# Designing a minibinder for a DsbD domain, one mutation at a time

A cysteine sits on a strand of the target, its backbone available for hydrogen bonding, with aromatic rings, prolines and acidic side chains around it. This site belongs to a thiol:disulfide interchange protein DsbD N-terminal domain-containing protein from an unclassified Pseudoalteromonas. The binder has 67 residues, arranged as four helices and a short tail. All the structures and binding outcomes here come from prediction, and none has been measured.

Target sequence: MLISIISASIMALATSANLNIDTALPTDKPTFLHHEQAFILSYDLTHTDVELTWDVAPGYYLYQDTIKVNEISKDALQFTSTPVSTHDEYFGTTMIVKTHAAAHFAKSALKQTTFSVSYRGCAEAGLCYPPVTVEINL

Starting binder: GHVAVNILKSLYGRVKSEELKRRIAYLIEYIQDRGLDGDFAEILENYKNADEEEVKDFMKMTLRPPQ

The two are predicted to dock like this:
């Protein structure tokens, strides 16, 4: 009695809720920026270094450990921005940067004047973007 | 562009989990309504032939609880 009645009631309620959940609330869904607008990468040159900066839109963040220059070792890329520790159900404890990320590396670490920068970020509202790779020609 | 959405619709048809179907449908709607197909097309090409566990991992990585 209890198991059969409970199962039937739960299935009926779940079926009704599932039929309309996604279509019932489309106007309340967050607007997600394109990755080029959420994470704006710029570069500049000093005497000895390439400097990389990201403007990170409000409500977005980058994973610091995903930021790399593919042609150099990770130890050659030095961050000057301050990350925040957070807990992520998928990645566990991780370091993220909000508002602004900054890193630099020595020009002498490059064998060529072309290099690529990879990074990954998410909206706080819950959408995580695929990794982005940008090619830079000095 | 409809490359990402078409792949997701195919995955929707192949997975058995109702929760996973709901999450895929949710992502399809966001991609269409916000014009994000280009942002997802390349990565989703790698999932065209994904099994259900791989699809589950992609959806966990992509749709997170709000922070």
């Amino acid at each position: 009695m209890l198991i059969s009645i409970i199962s039937a009631s739960i299935m009926a309620l779940a079926t009704s809720a599932n039929l309309n959940i996604d279509t019932a609330l489309p106007t309340d869904k967050p607007t997600f920026l394109h990755h080029e607008q959420a994470f704006i990468l710029s570069y500049d040159l000093t005497h000895t270094d390439v400097e990389l900066t990201w403007d990170v839109a409000p409500g977005y963040y980058l994973y610091q450990d995903t930021i790399k220059v593919n042609e150099i070792s990770k130890d050659a890329l030095q961050f000057t921005s301050t990350p925040v520790s957070t807990h992520d159900e998928y990645f566990g404890t991780t370091m993220i940067v909000k508002t602004h990320a900054a890193a630099h590396f020595a020009k002498s670490a490059l064998k060529q004047t072309t290099f690529s920068v990879s990074y990954r970020g998410c909206a706080e509202a819950g959408l995580c973007y695929p990794p982005v790779t940008v090619e830079i020609n000095l | 562009g409809h490359v990402a959405v078409n792949i997701l619709k195919s995955l929707y048809g192949r997975v058995k989990s109702e929760e996973l179907k709901r999450r895929i449908a949710y992502l399809i709607e966001y991609i269409q309504d916000r014009g994000l197909d280009g942002d997802f097309a390349e990565i989703l090409e790698n999932y065209k032939n994904a099994d259900e566990e791989e699809v589950k991992d992609f959806m966990k990585m992509t749709l997170r609880p709000p922070q």

Each variant adds one mutation to the parent sequence, meaning the best design so far, and is compared with it.

## 1. What does R64P do in the tail?

The binder's R64 forms a salt bridge with target D88, lies against Y90, F91, G126 and C128, and hydrogen-bonds to G126 backbone to backbone. With proline here, predicted affinity is lower. The binder can no longer be placed reliably, probably because proline lacks both arginine's long, charged side chain and a backbone NH to donate.

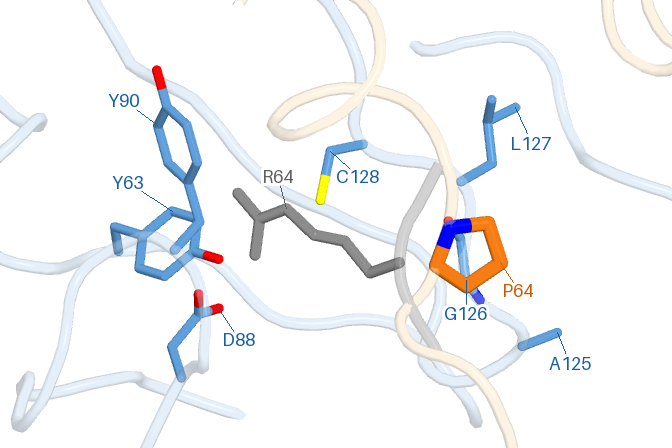
R64P laid onto the parent's pose, with the old side chain gray, the new one orange, and target residues including D88, Y90, G126 and C128 blue. Dashes in these pictures mark polar contacts in a single prediction; the discussion ignores those that don't recur across predictions.

## 2. How does helix 3 respond to I43E?

Binder I43 rests on target P130. Replacing it with glutamate brings a large predicted gain, and I43E enters the parent sequence.

E43 still touches P130, while binder D39 gains contact with target H34, and binder F40 with target Y129. These small changes hardly explain so large an effect. One possibility is that a negative charge suits this part of the interface.

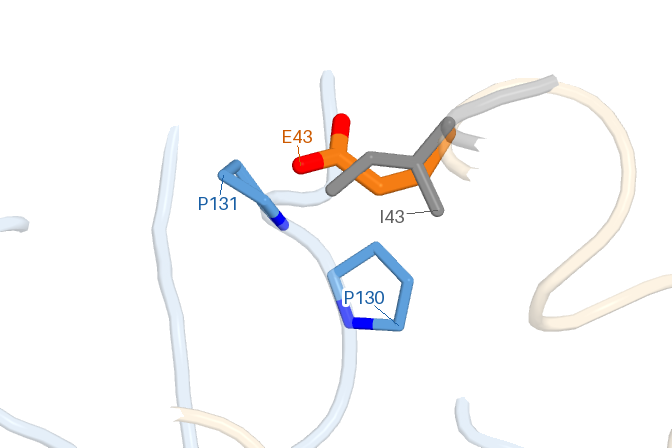
I43E beside target P130 and P131.

## 3. What follows from E43V?

This mutation exchanges the glutamate lying on target P130 for a small hydrophobic residue. The variant scores far below the parent. Valine also reaches P130, but the binder shifts: its G35 backbone bonds to target H34, and its F40 leaves target Y129. Since isoleucine and valine both trail glutamate, hydrophobic contact alone seems insufficient here.

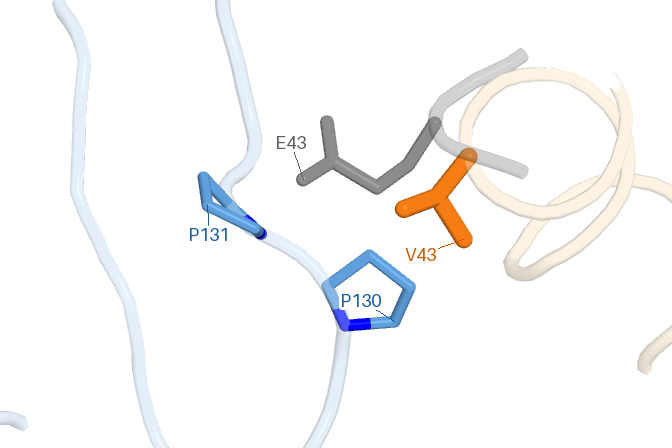
E43V next to target P130 and P131.

## 4. How does D39T fare at the target's histidines?

D39, on binder helix 3, touches target H34 and H35 and hydrogen-bonds to H34 and the H35 backbone. It also sits near the like charge of target E36. With threonine, the modelled interface deteriorates sharply.

T39 touches H35 without the hydrogen bonds, the pose moves, and binder F40 loses target Y129. Aspartate is well suited to accepting a backbone hydrogen bond at the start of a helix, which may outweigh any repulsion from E36.

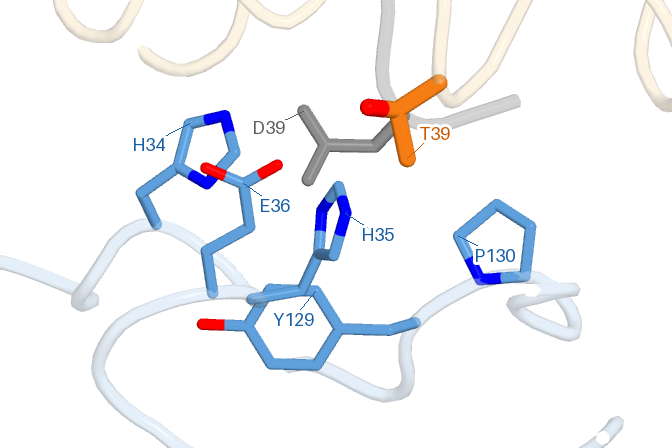
D39T among target H34, H35, E36, Y129 and P130.

## 5. What happens when E43Q removes a charge?

Glutamine has nearly the shape of the glutamate that meets target P130, but it is neutral. Predicted affinity is much lower. Q43 keeps the P130 contact, though binder F40 again parts from target Y129.

This comparison points to the charge as the useful feature. Attraction to nearby target R120 is plausible, although no salt bridge appears in the model.

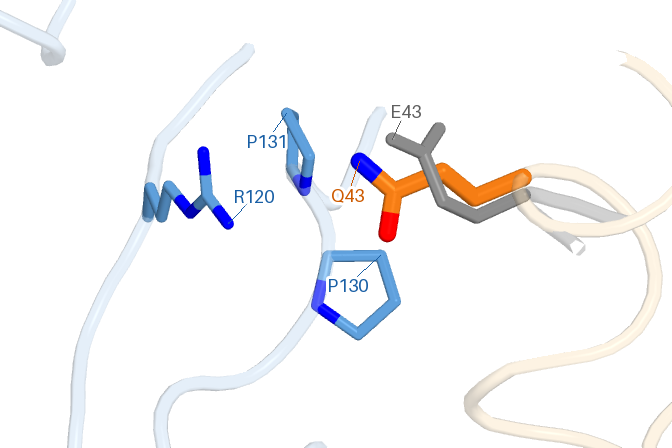
E43Q with target R120, P130 and P131.

## 6. What does K60F change on helix 4?

Binder K60 leans on the ring of target Y90. The phenylalanine variant scores about level with the parent, so lysine stays. F60 finds no lasting partner, suggesting that the lysine's contact contributes little. Binder F40 also loses target Y129, so that contact probably does not explain the large effects at position 43.

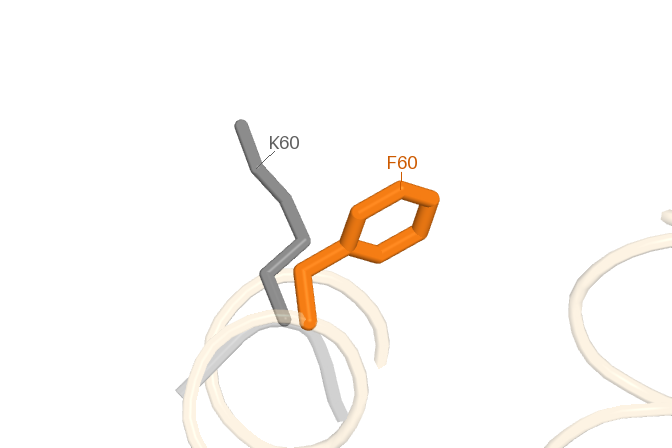
K60F, with the old binder laid onto the new pose and no target residue close enough to draw.

## 7. How does Y30I play out on helix 2?

The binder's Y30 lies against the target's P30 and F32. Swapping it for isoleucine is expected to enhance affinity, and Y30I is carried forward.

I30 keeps F32 and gives up P30. The binder settles into a different position, where its R34 hydrogen-bonds to the backbones of target K29 and P30. The smaller side chain may help by allowing this adjustment while preserving a hydrophobic contact.

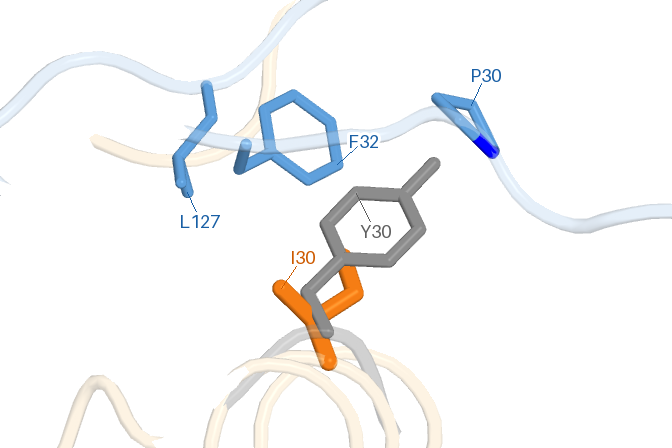
Binder mutation Y30I near target P30, F32 and L127.

## 8. Does V3E matter on helix 1?

Binder V3 has no consistent contact with the target. Glutamate leaves predicted affinity essentially unchanged and is not kept. The pose shifts, but E3 finds no partner either, which suggests that adding negative charge just anywhere is not enough.

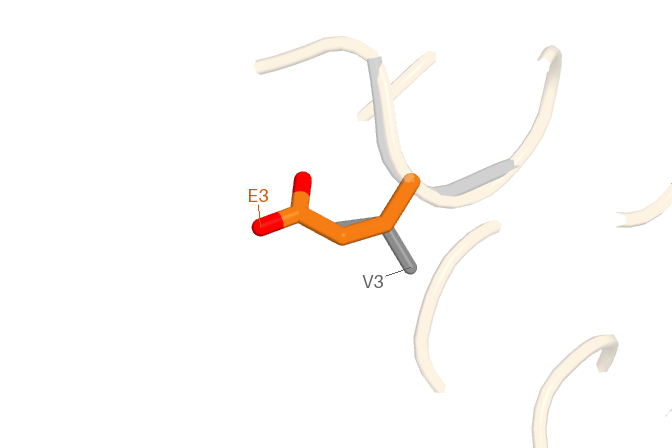
V3E, with the old binder overlaid on the new pose and no target residue within drawing range.

## 9. What does T62D do opposite the cysteine?

T62, on binder helix 4, pairs its backbone with that of target C128. Aspartate causes a large predicted loss, and no dependable binding arrangement emerges.

Without contacts to inspect, the reason is uncertain. A carboxylate may be costly to bury so close to the target strand, or it may disturb the local shape needed for backbone pairing.

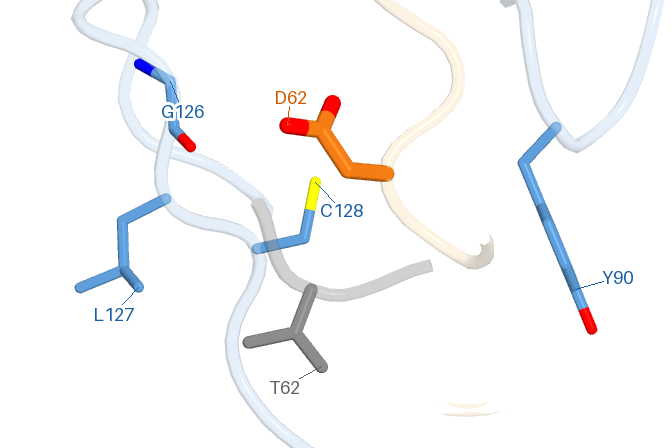
T62D laid onto the parent's pose, beside target Y90, G126, L127 and C128.

## 10. What comes of D57S?

In the current parent, D57 on helix 4 touches target Y90 and hydrogen-bonds to it. Serine scores about the same, and aspartate remains. S57 only grazes the tyrosine, so the hydrogen bond appears dispensable, perhaps because water can take its place.

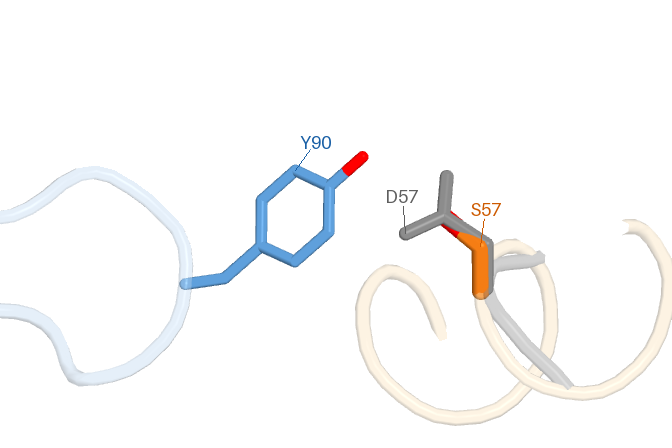
D57S alongside target Y90.

## 11. How does the tail take P65H?

Binder P65 makes only glancing contact with target E89, E124 and G126. With histidine the modelled interface improves, and P65H joins the parent sequence.

H65 lies against target E89 and hydrogen-bonds to it through both backbone and side chain. Neighbouring binder R64 now touches E89 too. The benefit could come from the new side chain or from removing proline, which frees a backbone NH and relaxes the tail's geometry.

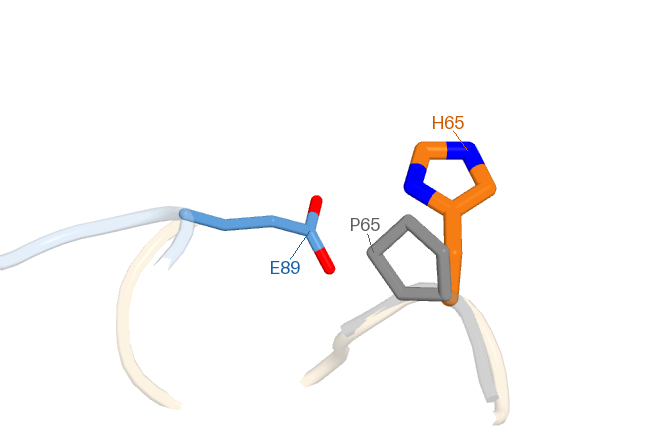
P65H beside target E89.

## 12. What difference does D57Q make?

Here a longer, neutral amide replaces the aspartate that touches and bonds to target Y90. There is no appreciable predicted gain or loss, and the parent stands. Q57 keeps the hydrogen bond without the close packing, implying that this position does not need a charge.

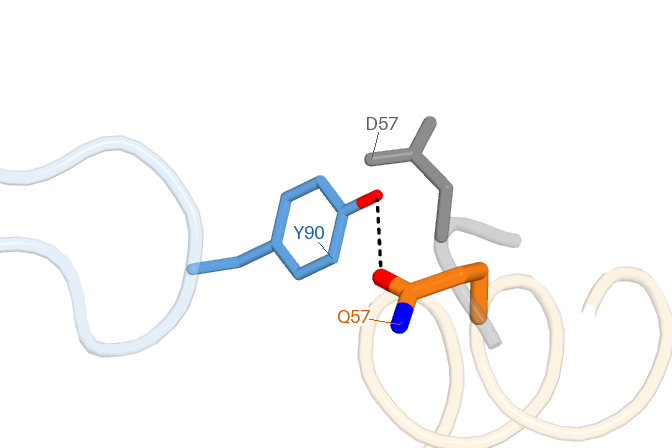
D57Q next to target Y90.

## 13. And what about D57E?

Glutamate lengthens the same Y90-bound aspartate while preserving its charge. Predicted affinity again holds steady, so D57 stays. Like glutamine, E57 hydrogen-bonds to target Y90. The position seems comfortable with polar side chains of several lengths.

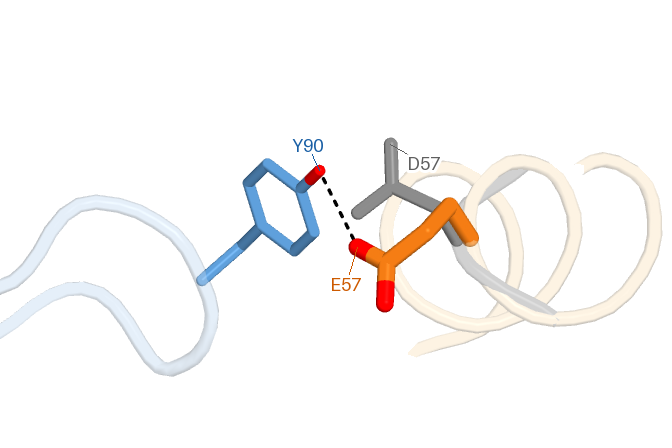
D57E with target Y90.

## 14. What is the effect of Y26V?

Y26, on binder helix 2, just brushes target P30. The valine variant scores on a par with the parent and is not adopted. V26 makes no persistent contact with the target, and there was probably little interaction to lose.

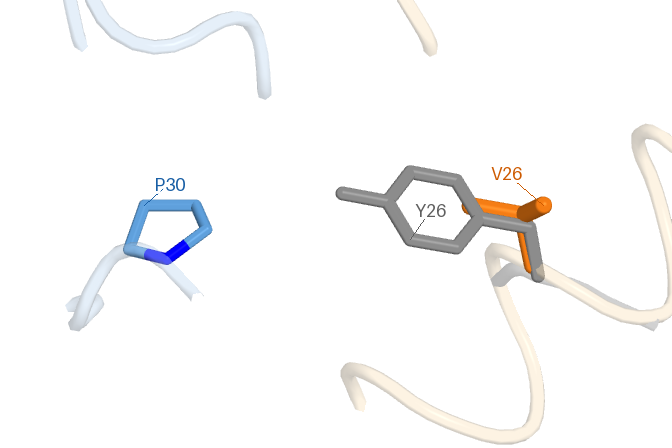
Y26V near target P30.

## 15. Where does T62F leave the interface?

This variant puts a large ring in place of the threonine whose backbone bonds to target C128. It is expected to reduce affinity.

The backbone bond survives, and F62 reaches target P130. Binder F40 and R64 also gain contact with target Y129 and Y90, respectively, but binder D57 and K60 both let go of Y90. The extra bulk may change how helix 4 sits. Together with T62D, this suggests a preference for a compact, uncharged residue.

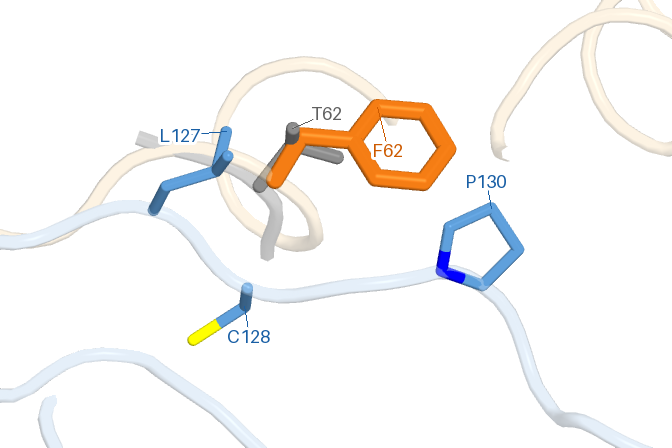
T62F among target L127, C128 and P130.

## 16. How does H65N compare?

Binder H65 rests on target E89, with backbone and side-chain hydrogen bonds to it. With asparagine, the modelled interface is about as good, and histidine is retained. N65 reproduces these interactions, presumably because its amide can donate a hydrogen bond much as the histidine ring does.

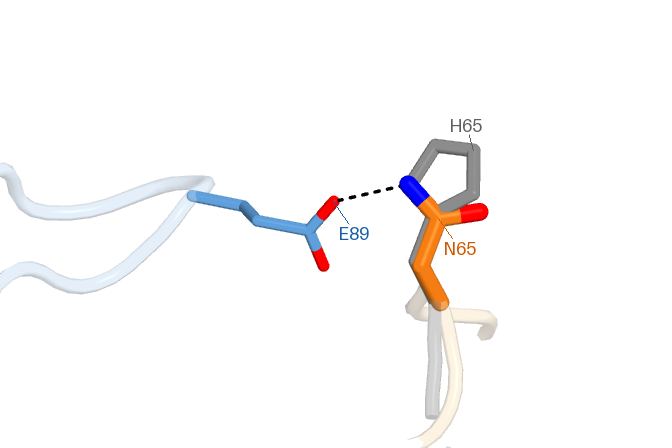
H65N alongside target E89.

## 17. What does L36H bring to helix 3?

Binder L36 sits against target H34. Histidine makes little difference to predicted affinity, so leucine stays.

The contacts nevertheless rearrange. H36 touches target F32, L33 and H34 and bonds to the F32 backbone, while the backbone of binder R34 bonds to target H34. Binder D39 trades its interactions with H34 for contact with target Y129, and binder D33 loses a salt bridge to target K29. These changes may roughly cancel.

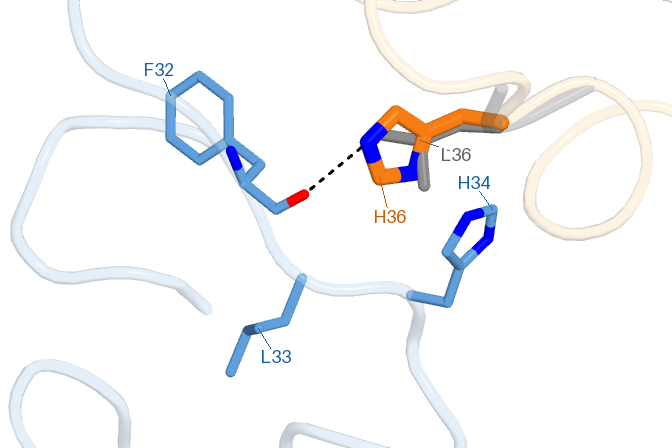
L36H with target F32, L33 and H34, the old binder laid onto the new pose.

## 18. What happens with H65Y?

Tyrosine puts a larger ring in place of the histidine hydrogen-bonded to target E89. The variant scores much like the parent, which is kept.

Y65 scarcely meets E89, so the hydrogen bonds seem unnecessary for the earlier gain. Histidine, asparagine and tyrosine all fare alike, making the removal of proline the likelier explanation.

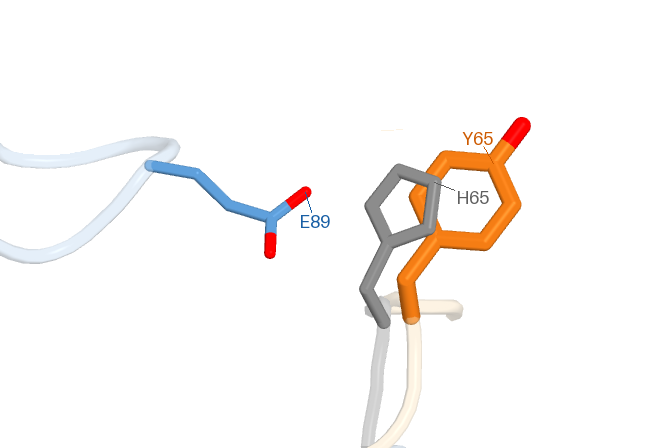
H65Y next to target E89.

## What this target wants from a binder

The best design overall is I43E/Y30I/P65H, which scores far above the start and has a confidently predicted interface.

Its sequence: GHVAVNILKSLYGRVKSEELKRRIAYLIEIIQDRGLDGDFAEELENYKNADEEEVKDFMKMTLRHPQ

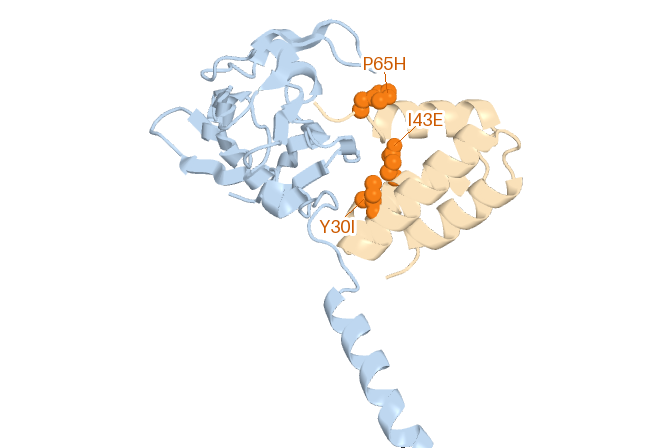
The whole final complex, with the target pale blue, the binder pale orange, and the side chains changed by I43E/Y30I/P65H as orange spheres.

The predictions favor a binder whose last helix and tail follow the target's backbone, with binder T62, R64 and Q67 bonding to target C128, G126 and E124, respectively. Compact, neutral threonine is preferred at 62, and arginine at 64, where it reaches target D88 and Y63. Binder M61 covers target Y90, F91, R120 and C128, and binder F40 lies on target L127 and P130, though neither position was varied.

On helix 3, the predictions favor acidic side chains: aspartate at 39, to hydrogen-bond at target H34 and H35, and glutamate at 43, beside target P130. On helix 2, isoleucine is preferred to tyrosine at 30, against target F32. Binder positions 3, 26, 36, 57 and 60 tolerate the substitutions tried.

For predicted affinity, the binder residues to avoid are proline at 64 or 65, aspartate or bulky phenylalanine at 62, threonine at 39, and uncharged isoleucine, valine or glutamine at 43.